Interviewer: The target is thymidylate kinase from Candidatus Kinetoplastibacterium.

Target sequence: MIVPGKFITFDGIDGAGKSTQAYWLANFLKSKGIDLVLTREPGGTKLGENIRDLILNTDMFVETETLLLFAARFEHFKKIIEPSLLSGKWVICDRFIDSTYAYQGYGKKLDINLIRDLESWVNFSLQPDITFLFDISFEVMNLRFINNKDLDKFEKKDKLFFDNIRKGYIKRAEIDSKRIKIINAANSINEIQTEIINYINFDRTI

Starting nanobody: EVQLVESGGGLVQAGGSLRLSCVASGISYLTDFMAWYRQPPGNERDWVATILGKRRKYADSVKGRFTVSRDNAKNTLYLQMNSLEPEDTATYYCWDADFQIWGQGTLVTVSS

A model of the two together, with the target as the first chain:
């Protein structure tokens, strides 16, 4: 009997550097002999990538967006995540359910109970073993992306939206502190990598 | 290694159009948070446009003339540049905020 692989998710505000670290961790674990899949949401399947295009290119109600996100998530879980984990492969997934709580829930003000009901309805057999939540302030993210003189070009509504998402992520981590580990995204790449390794238990006997 | 490669630059007359492409390699997808910058000869790198999910933002100097878009099936970010002016002459770079990487740049020259 094969021991199921580890399910690791990366989450956080856009621009926090989570993709760099997810990519790095995937390569680090492969170098240690771990068979794994690096994937992302929404996406990871042909249908999921088409749904991502719809979400990104079409105006819609937040309820519609959330239903599409869960449709993509269900397809992705059943076709990629679950089979990989059950075969002993690890899965590193760039965004998962916590993103929906943070962005659609706290950011776009969708009723959290709707999201909780959808999560209950899909009733996934396997849950993330650990989630690395990349935390960064709006101001620090902007400095990485747009020089200081361009900060004035973002409206107060943009900052409020990102601050609400950040608060939503922090609330998720408070609820499930055993699963969700907050990473200070302002730390150096090496510091973040060391912290991630310290949380990862790969005592996998040969 | 994750890399960004820009293309589509060249020489164009004022009033003309060009479409720049930025292709991600080493990974099978674009992230949601990307931008275009440009560096005019002898000057600092300036912000041009940002795409963040559904949001598009543009520098005042290009607003109404430039459009940023993406095609996930082709793993490509685009910058459509219309009504080009000599002041648009620069090396254009794409940037990915989540990977924190730059492309190598593509030169655009707008002649009068």
């Amino acid at each position: 009997m094969i021991v199921p692989g580890k399910f690791i998710t990366f989450d956080g505000i856009d621009g926090a550097g989570k993709s760099t670290q997810a990519y790095w961790l995937a390569n680090f674990l492969k170098s240690k002999g771990i068979d794994l899949v690096l994937t992302r949401e929404p996406g990871g399947t042909k249908l999921g990538e088409n749904i991502r295009d719809l979400i990104l290119n079409t105006d819609m109600f937040v309820e519609t967006e959330t239903l599409l996100l869960f449709a993509a998530r269900f397809e992705h879980f059943k076709k990629i995540i679950e089979p990989s984990l059950l075969s002993g492969k690890w899965v590193i997934c760039d965004r998962f359910i916590d993103s929906t709580y943070a962005y659609q829930g706290y950011g776009k003000k969708l009723d959290i109970n709707l999201i909780r009901d959808l999560e209950s309805w899909v009733n996934f057999s396997l849950q993330p073993d650990i989630t690395f939540l990349f935390d960064i302030s709006f101001e620090v993210m902007n400095l990485r992306f747009i020089n200081n003189k361009d900060l004035d070009k973002f409206e107060k509504k943009d900052k409020l939206f990102f601050d609400n998402i950040r608060k939503g992520y922090i609330k998720r981590a408070e609820i499930d502190s055993k699963r969700i580990k907050i990473i200070n995204a302002a730390n150096s790449i090496n510091e973040i990598q060391t912290e991630i390794i310290n949380y990862i238990n790969f005592d996998r006997t040969i | 290694e994750v890399q960004l490669v820009e293309s589509g630059g060249g020489l164009v007359q004022a009033g003309g159009s060009l479409r720049l492409s930025c292709v991600a390699s080493g990974i099978s997808y674009l992230t949601d948070f990307m931008a275009w910058y440009r560096q005019p000869p002898g000057n600092e790198r300036d912000w041009v446009a940002t795409i963040l999910g559904k949001r598009r933002k543009y520098a005042d100097s290009v607003k109404g003339r430039f459009t940023v878009s993406r095609d996930n099936a082709k793993n490509t970010l685009y910058l459509q540049m219309n009504s080009l002016e000599p002041e648009d002459t620069a090396t254009y770079y794409c940037w990915d905020a989540d990977f924190q990487i730059w492309g190598q740049g593509t030169l655009v020259t707008v002649s009068s």

Designer: All structures and binding effects here are computed estimates that only experiments could confirm.

Interviewer: Binder D98, in CDR3, sits near the target's D14, forms a salt bridge with K18 and hydrogen-bonds to G15 and T20. What would you expect D98→S to do to binding?

Designer: Probably weaken it greatly, so D98 stays. The variant cannot be placed reliably on the target, but losing the charge that pairs with target K18 is a plausible cause.

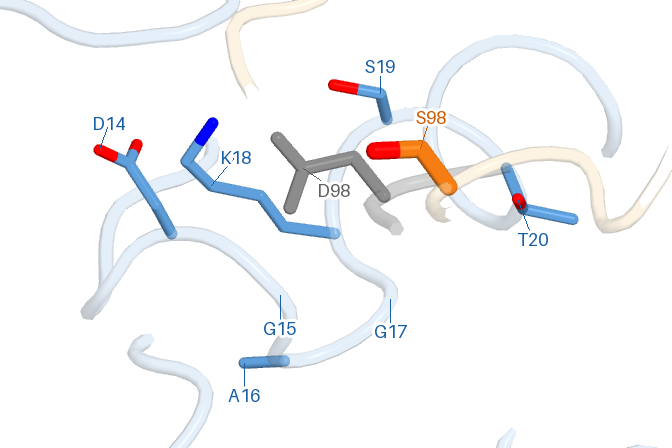
D98→S, with the old side chain gray, the new one orange and target residues D14 through T20 blue. Only one of the repeated predictions is pictured each time, with dashes for its possible hydrogen bonds; the text counts only contacts that most of the models share.

Interviewer: In CDR1, binder Y29 rests on target R40, while binder D32 pairs with target R52 near the like-charged D14. Do Y29→W and D32→F improve predicted affinity?

Designer: Yes, predicted affinity improves, and both carry forward. W29 lies against target L38, T39 and R40, and F32 against P42, R52 and L56. Broader packing and less repulsion may outweigh the lost salt bridge, though neither edit is isolated.

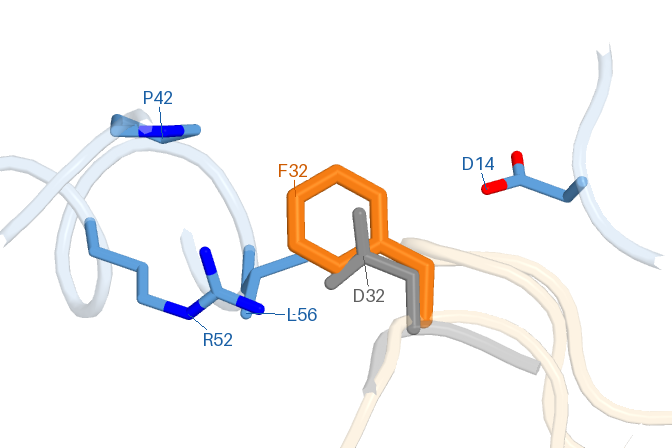
D32→F among target D14, P42, R52 and L56.

Interviewer: Binder L52, in CDR2, leans on target D14. Could L52→K cost the binder some of its predicted grip?

Designer: Yes, the modelled grip loosens, so L52 stays. Lysine only grazes target F154, and binder D98 loses a hydrogen bond to target G17. The site seems to suit a compact nonpolar side chain.

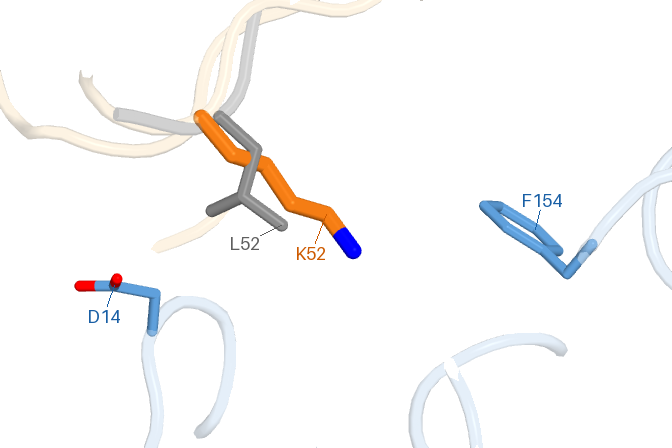
L52→K with target D14 and F154.

Interviewer: Binder I27 brushes target Y23 and L38, and binder L52 contacts target D14. Relative to the best design so far, would I27→M with L52→S be predicted to raise or lower binding?

Designer: Lower it sharply, most likely, and both are dropped. No dependable bound structure emerges. Losing leucine's bulk may matter, but the methionine could also contribute.

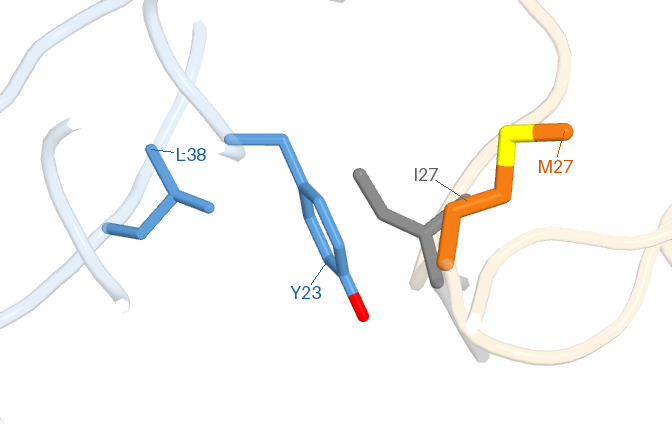
I27→M beside target Y23 and L38.

Interviewer: Binder G53, in CDR2, only just reaches target L56. After G53→R, is the binder expected to attach better?

Designer: Yes, it is predicted to attach better, and R53 is kept. It forms a salt bridge with target D14 and lies against Y103, while binder R70 gains contact with target L56. These gains apparently outweigh having the target's positive R95 nearby.

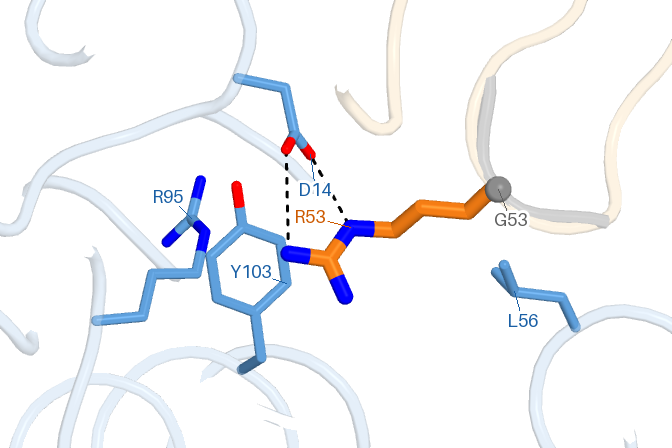
G53→R among target D14, L56, R95 and Y103.

Interviewer: In the binder's CDR1, S28 has no lasting target contact, while F33 nestles against target D14, G15, M141 and F145. Is S28→M with F33→Y neutral for predicted binding?

Designer: No, it is computed to be beneficial, and both join the best design so far. Y33 keeps those contacts and hydrogen-bonds to target N142, and binder L52 reaches target F138. M28 still lacks a steady partner, so the new hydroxyl is a plausible explanation, though the edits are not separated.

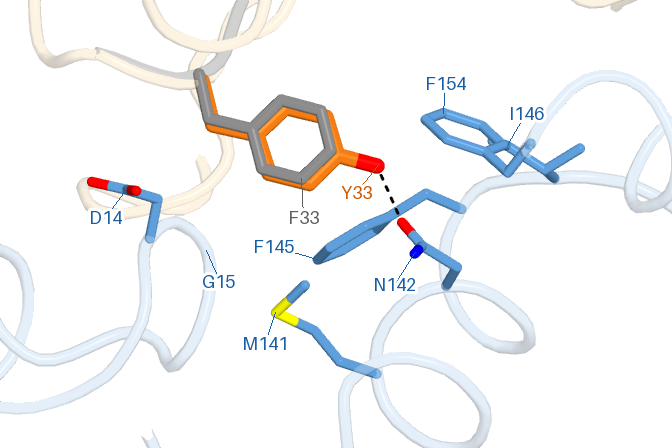
F33→Y with target residues including D14, M141, N142 and F145.

Interviewer: In CDR3, binder A97 skims target G15 and G17, while binder Q100 touches target G17 and hydrogen-bonds to T20. What is A97→H with Q100→Y expected to do to binding?

Designer: Probably weaken it, so neither stays. H97 meets target F145, and Y100 hydrogen-bonds to target G15, G17 and R144. However, binder Y33 loses target M141, and binder L52 loses target F138 and F162, suggesting that the larger rings disturb existing packing.

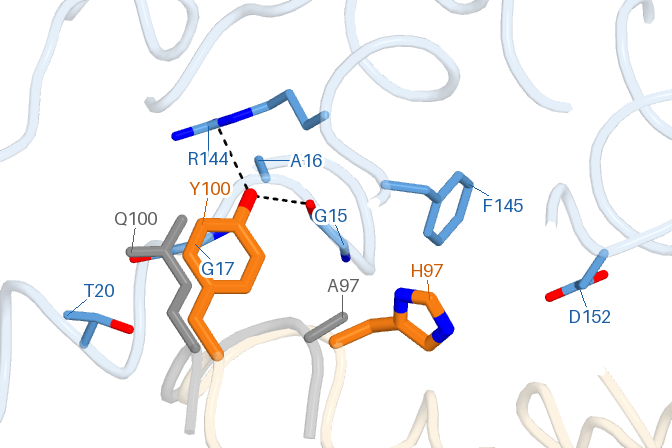
Q100→Y and A97→H near target G15, G17, T20, R144 and F145.

Interviewer: Binder F32 contacts target D14, R52 and L56. Binder K54 lies along target L56 and hydrogen-bonds to the backbone of T58. Do F32→P and K54→T improve computed affinity?

Designer: No, predicted affinity drops, and both are set aside. P32 loses target R52, while T54 shifts to target N57, T58 and D59, hydrogen-bonding to D59. That bond may not repay the lost packing.

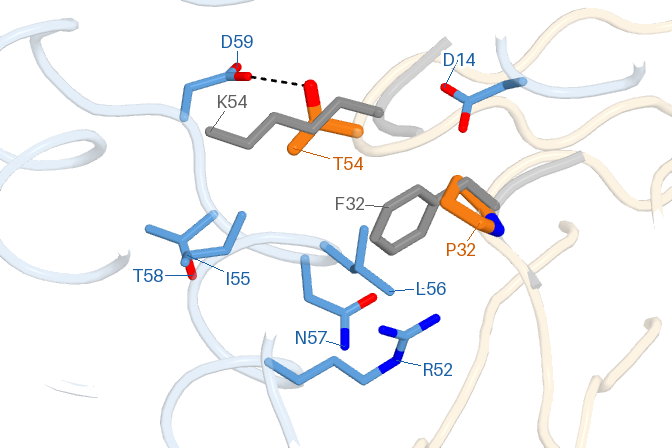
K54→T and F32→P with target D14, R52 and I55 through D59.

Interviewer: Binder Y58, in CDR2, makes glancing contact with target K153. Could Y58→W loosen the modelled grip?

Designer: No, the expected grip stays about as before, and Y58 remains. Tryptophan also just brushes target K153, so its larger ring probably adds little buried surface.

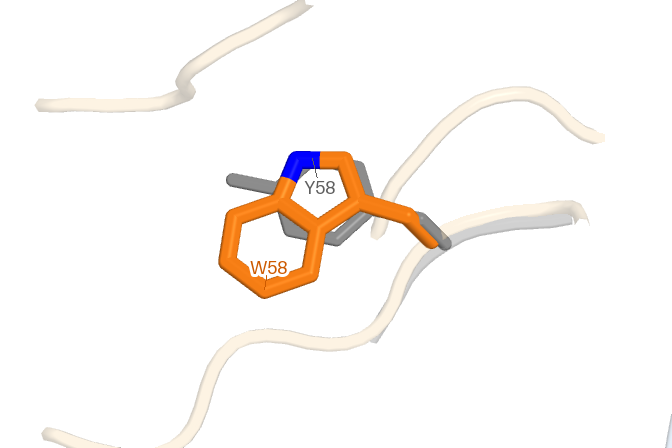
Y58→W, with no target residue close enough to be drawn.

Interviewer: Binder R55 pairs with target D158 and rests on F161, and binder Q100 contacts target G17 and T20. Compared with the best design so far, would R55→K with Q100→L be expected to raise or lower binding?

Designer: Neither, most likely, and they are not adopted. K55 keeps the salt bridge, and L100 still touches target G17. The lost contacts with target F161 and T20 seem to matter little in this combination.

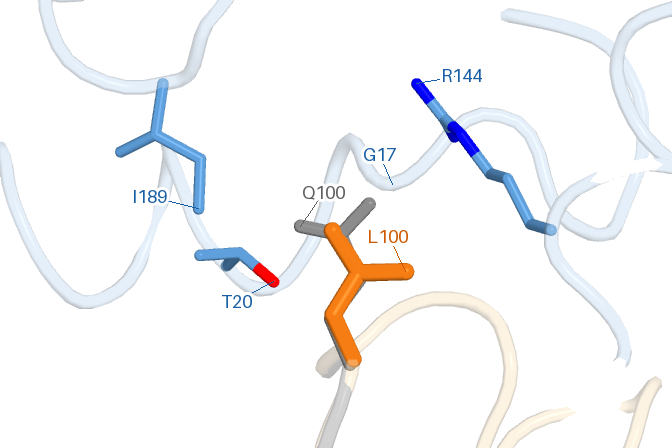
Q100→L among target G17, T20, R144 and I189.

Interviewer: Binder F32 sits against target D14, R52 and L56, and binder Y33 adds a hydrogen bond with target N142 to its ring contacts. After F32→D and Y33→F, is the binder expected to attach better?

Designer: No, it is predicted to attach far less well, so F32 and Y33 stay. D32 regains the salt bridge with target R52 but puts negative charge beside D14, and F33 cannot hydrogen-bond to target N142. Repulsion, reduced packing and the missing hydroxyl could all contribute.

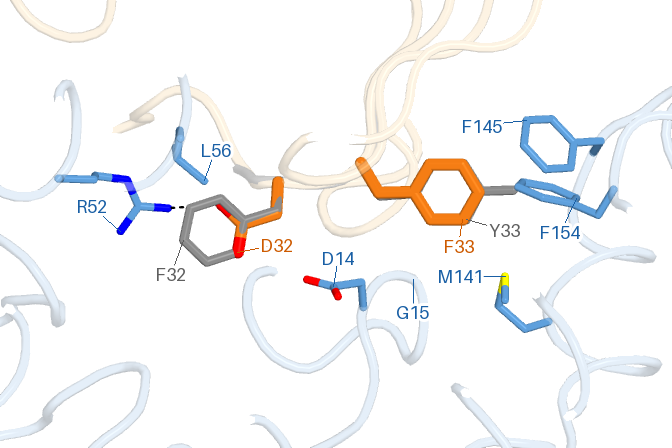
Y33→F and F32→D near target D14, R52, L56, M141 and F145.

Interviewer: Binder Y58 grazes target K153. Binder D98 now hydrogen-bonds along the target backbone from G15 through T20 and pairs with K18. Is Y58→V with D98→E neutral?

Designer: No, it is computed to be detrimental, and both are discarded. V58 has no steady contact. E98 keeps the salt bridge but loses the backbone bonds to target A16, G17 and K18, so glutamate may be too long for this loop.

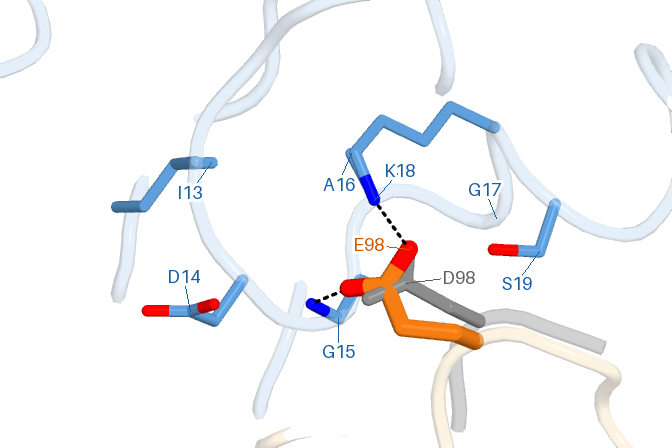
D98→E against target I13 through S19.

Interviewer: Binder I27, in CDR1, now rests on target Y23. What would you expect from I27→V?

Designer: No real change in binding is predicted, so I27 remains. Valine keeps that contact, suggesting that isoleucine's extra carbon contributes little.

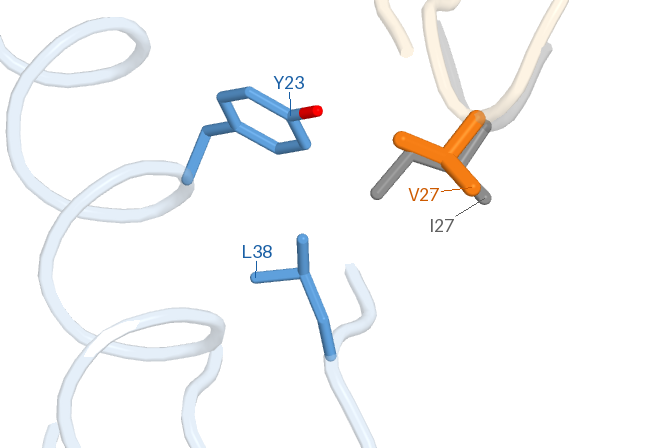
I27→V beside target Y23 and L38.

Interviewer: Binder Y33 contacts target D14, G15, M141, N142 and F145, and binder D98 engages target G15 through T20. Do Y33→H and D98→N improve modelled affinity?

Designer: No, predicted affinity drops steeply, and neither is kept. H33 retains only target F145. N98 loses the salt bridge with target K18 and the backbone bonds to A16, G17 and K18. Both the smaller ring and the missing charge could be responsible.

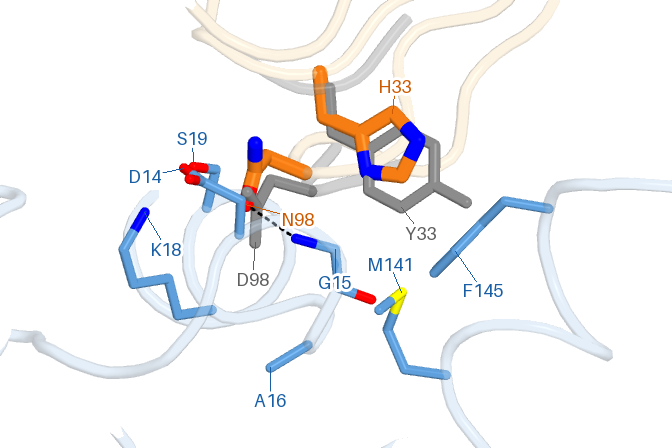
D98→N and Y33→H near target D14, G15, K18, M141 and F145.

Interviewer: Binder L52 fits against target D14, F138 and F162, while binder A97 lightly touches target G15 and G17. Could L52→Y with A97→K cost some of the predicted grip?

Designer: Yes, the modelled grip loosens, so both are left out. K97 meets target G15. Y52 hydrogen-bonds to target D14 and reaches F154 but leaves F138 and F162, perhaps because its rigid ring fits less well than leucine.

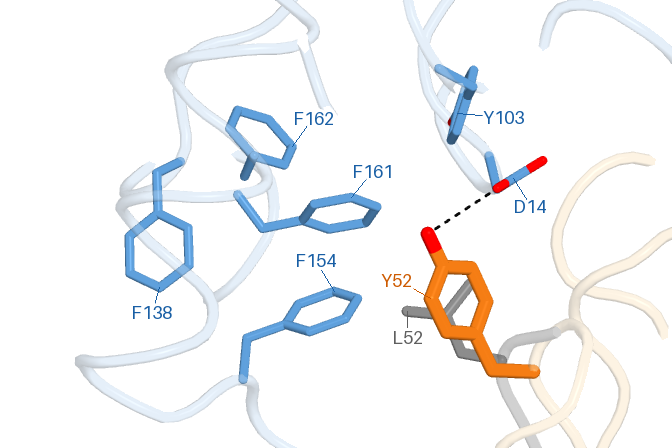
L52→Y among target D14, Y103, F138, F154, F161 and F162.

Interviewer: Binder F32 touches target D14, R52 and L56, and binder K54 touches target L56 and T58. After F32→G and K54→L, is the binder predicted to attach better?

Designer: No, it is expected to attach less well, and neither carries forward. G32 scarcely reaches target D14 and R52, and L54 lies along target N57 through D59 without a hydrogen bond. Losing the ring, that bond or both may explain it.

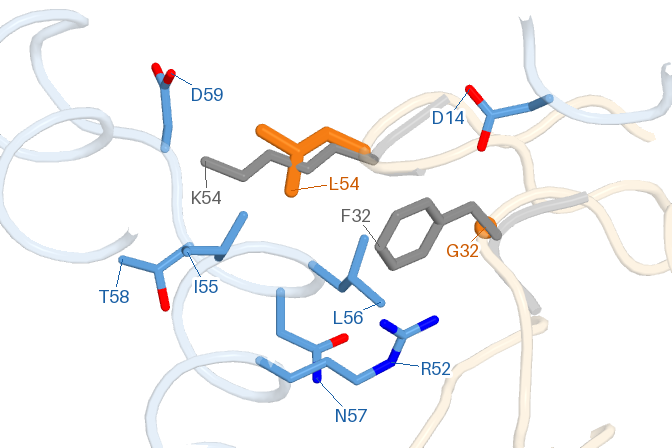
K54→L and F32→G with target D14, R52 and I55 through D59.

Interviewer: Which design is best overall?

Designer: The one carrying S28→M, Y29→W, D32→F, F33→Y and G53→R. It is predicted to bind far better than the start, with a confidently modelled interface.

Final sequence: EVQLVESGGGLVQAGGSLRLSCVASGIMWLTFYMAWYRQPPGNERDWVATILRKRRKYADSVKGRFTVSRDNAKNTLYLQMNSLEPEDTATYYCWDADFQIWGQGTLVTVSS

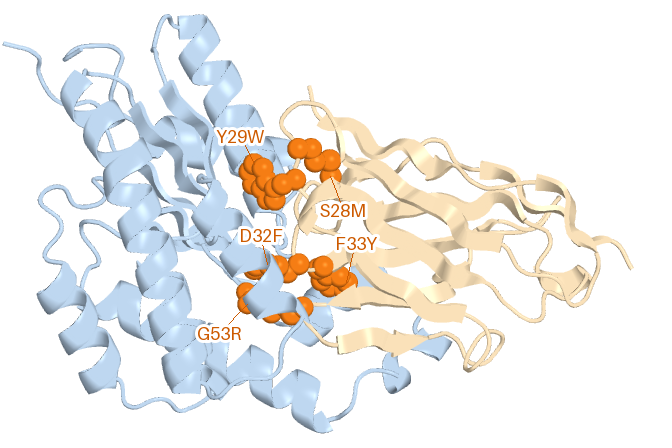
The whole final complex, with the target pale blue, the binder pale orange and side chains that differ from the start as orange spheres.

Interviewer: What does this target want from a binder?

Designer: The predictions favor a short acidic side chain at binder position 98, where aspartate fits the target backbone from G15 through T20 and pairs with K18. In CDR1 they favor aromatics, although these arrive in paired edits: W29 against target R40, F32 against target R52 and L56, and Y33 against target M141 and F145, with a hydrogen bond to N142. In CDR2 they favor nonpolar L52 by target F138 and F162, and positive R53 paired with target D14.

The binder appears to tolerate valine at 27, tryptophan at 58, and lysine at 55 together with leucine at 100, without gaining from them. The predictions argue against replacing binder D98 or L52 and, less certainly, against removing the ring at 32 or adding bulk at 97. New hydrogen bonds seem not to help when they come at the cost of established packing.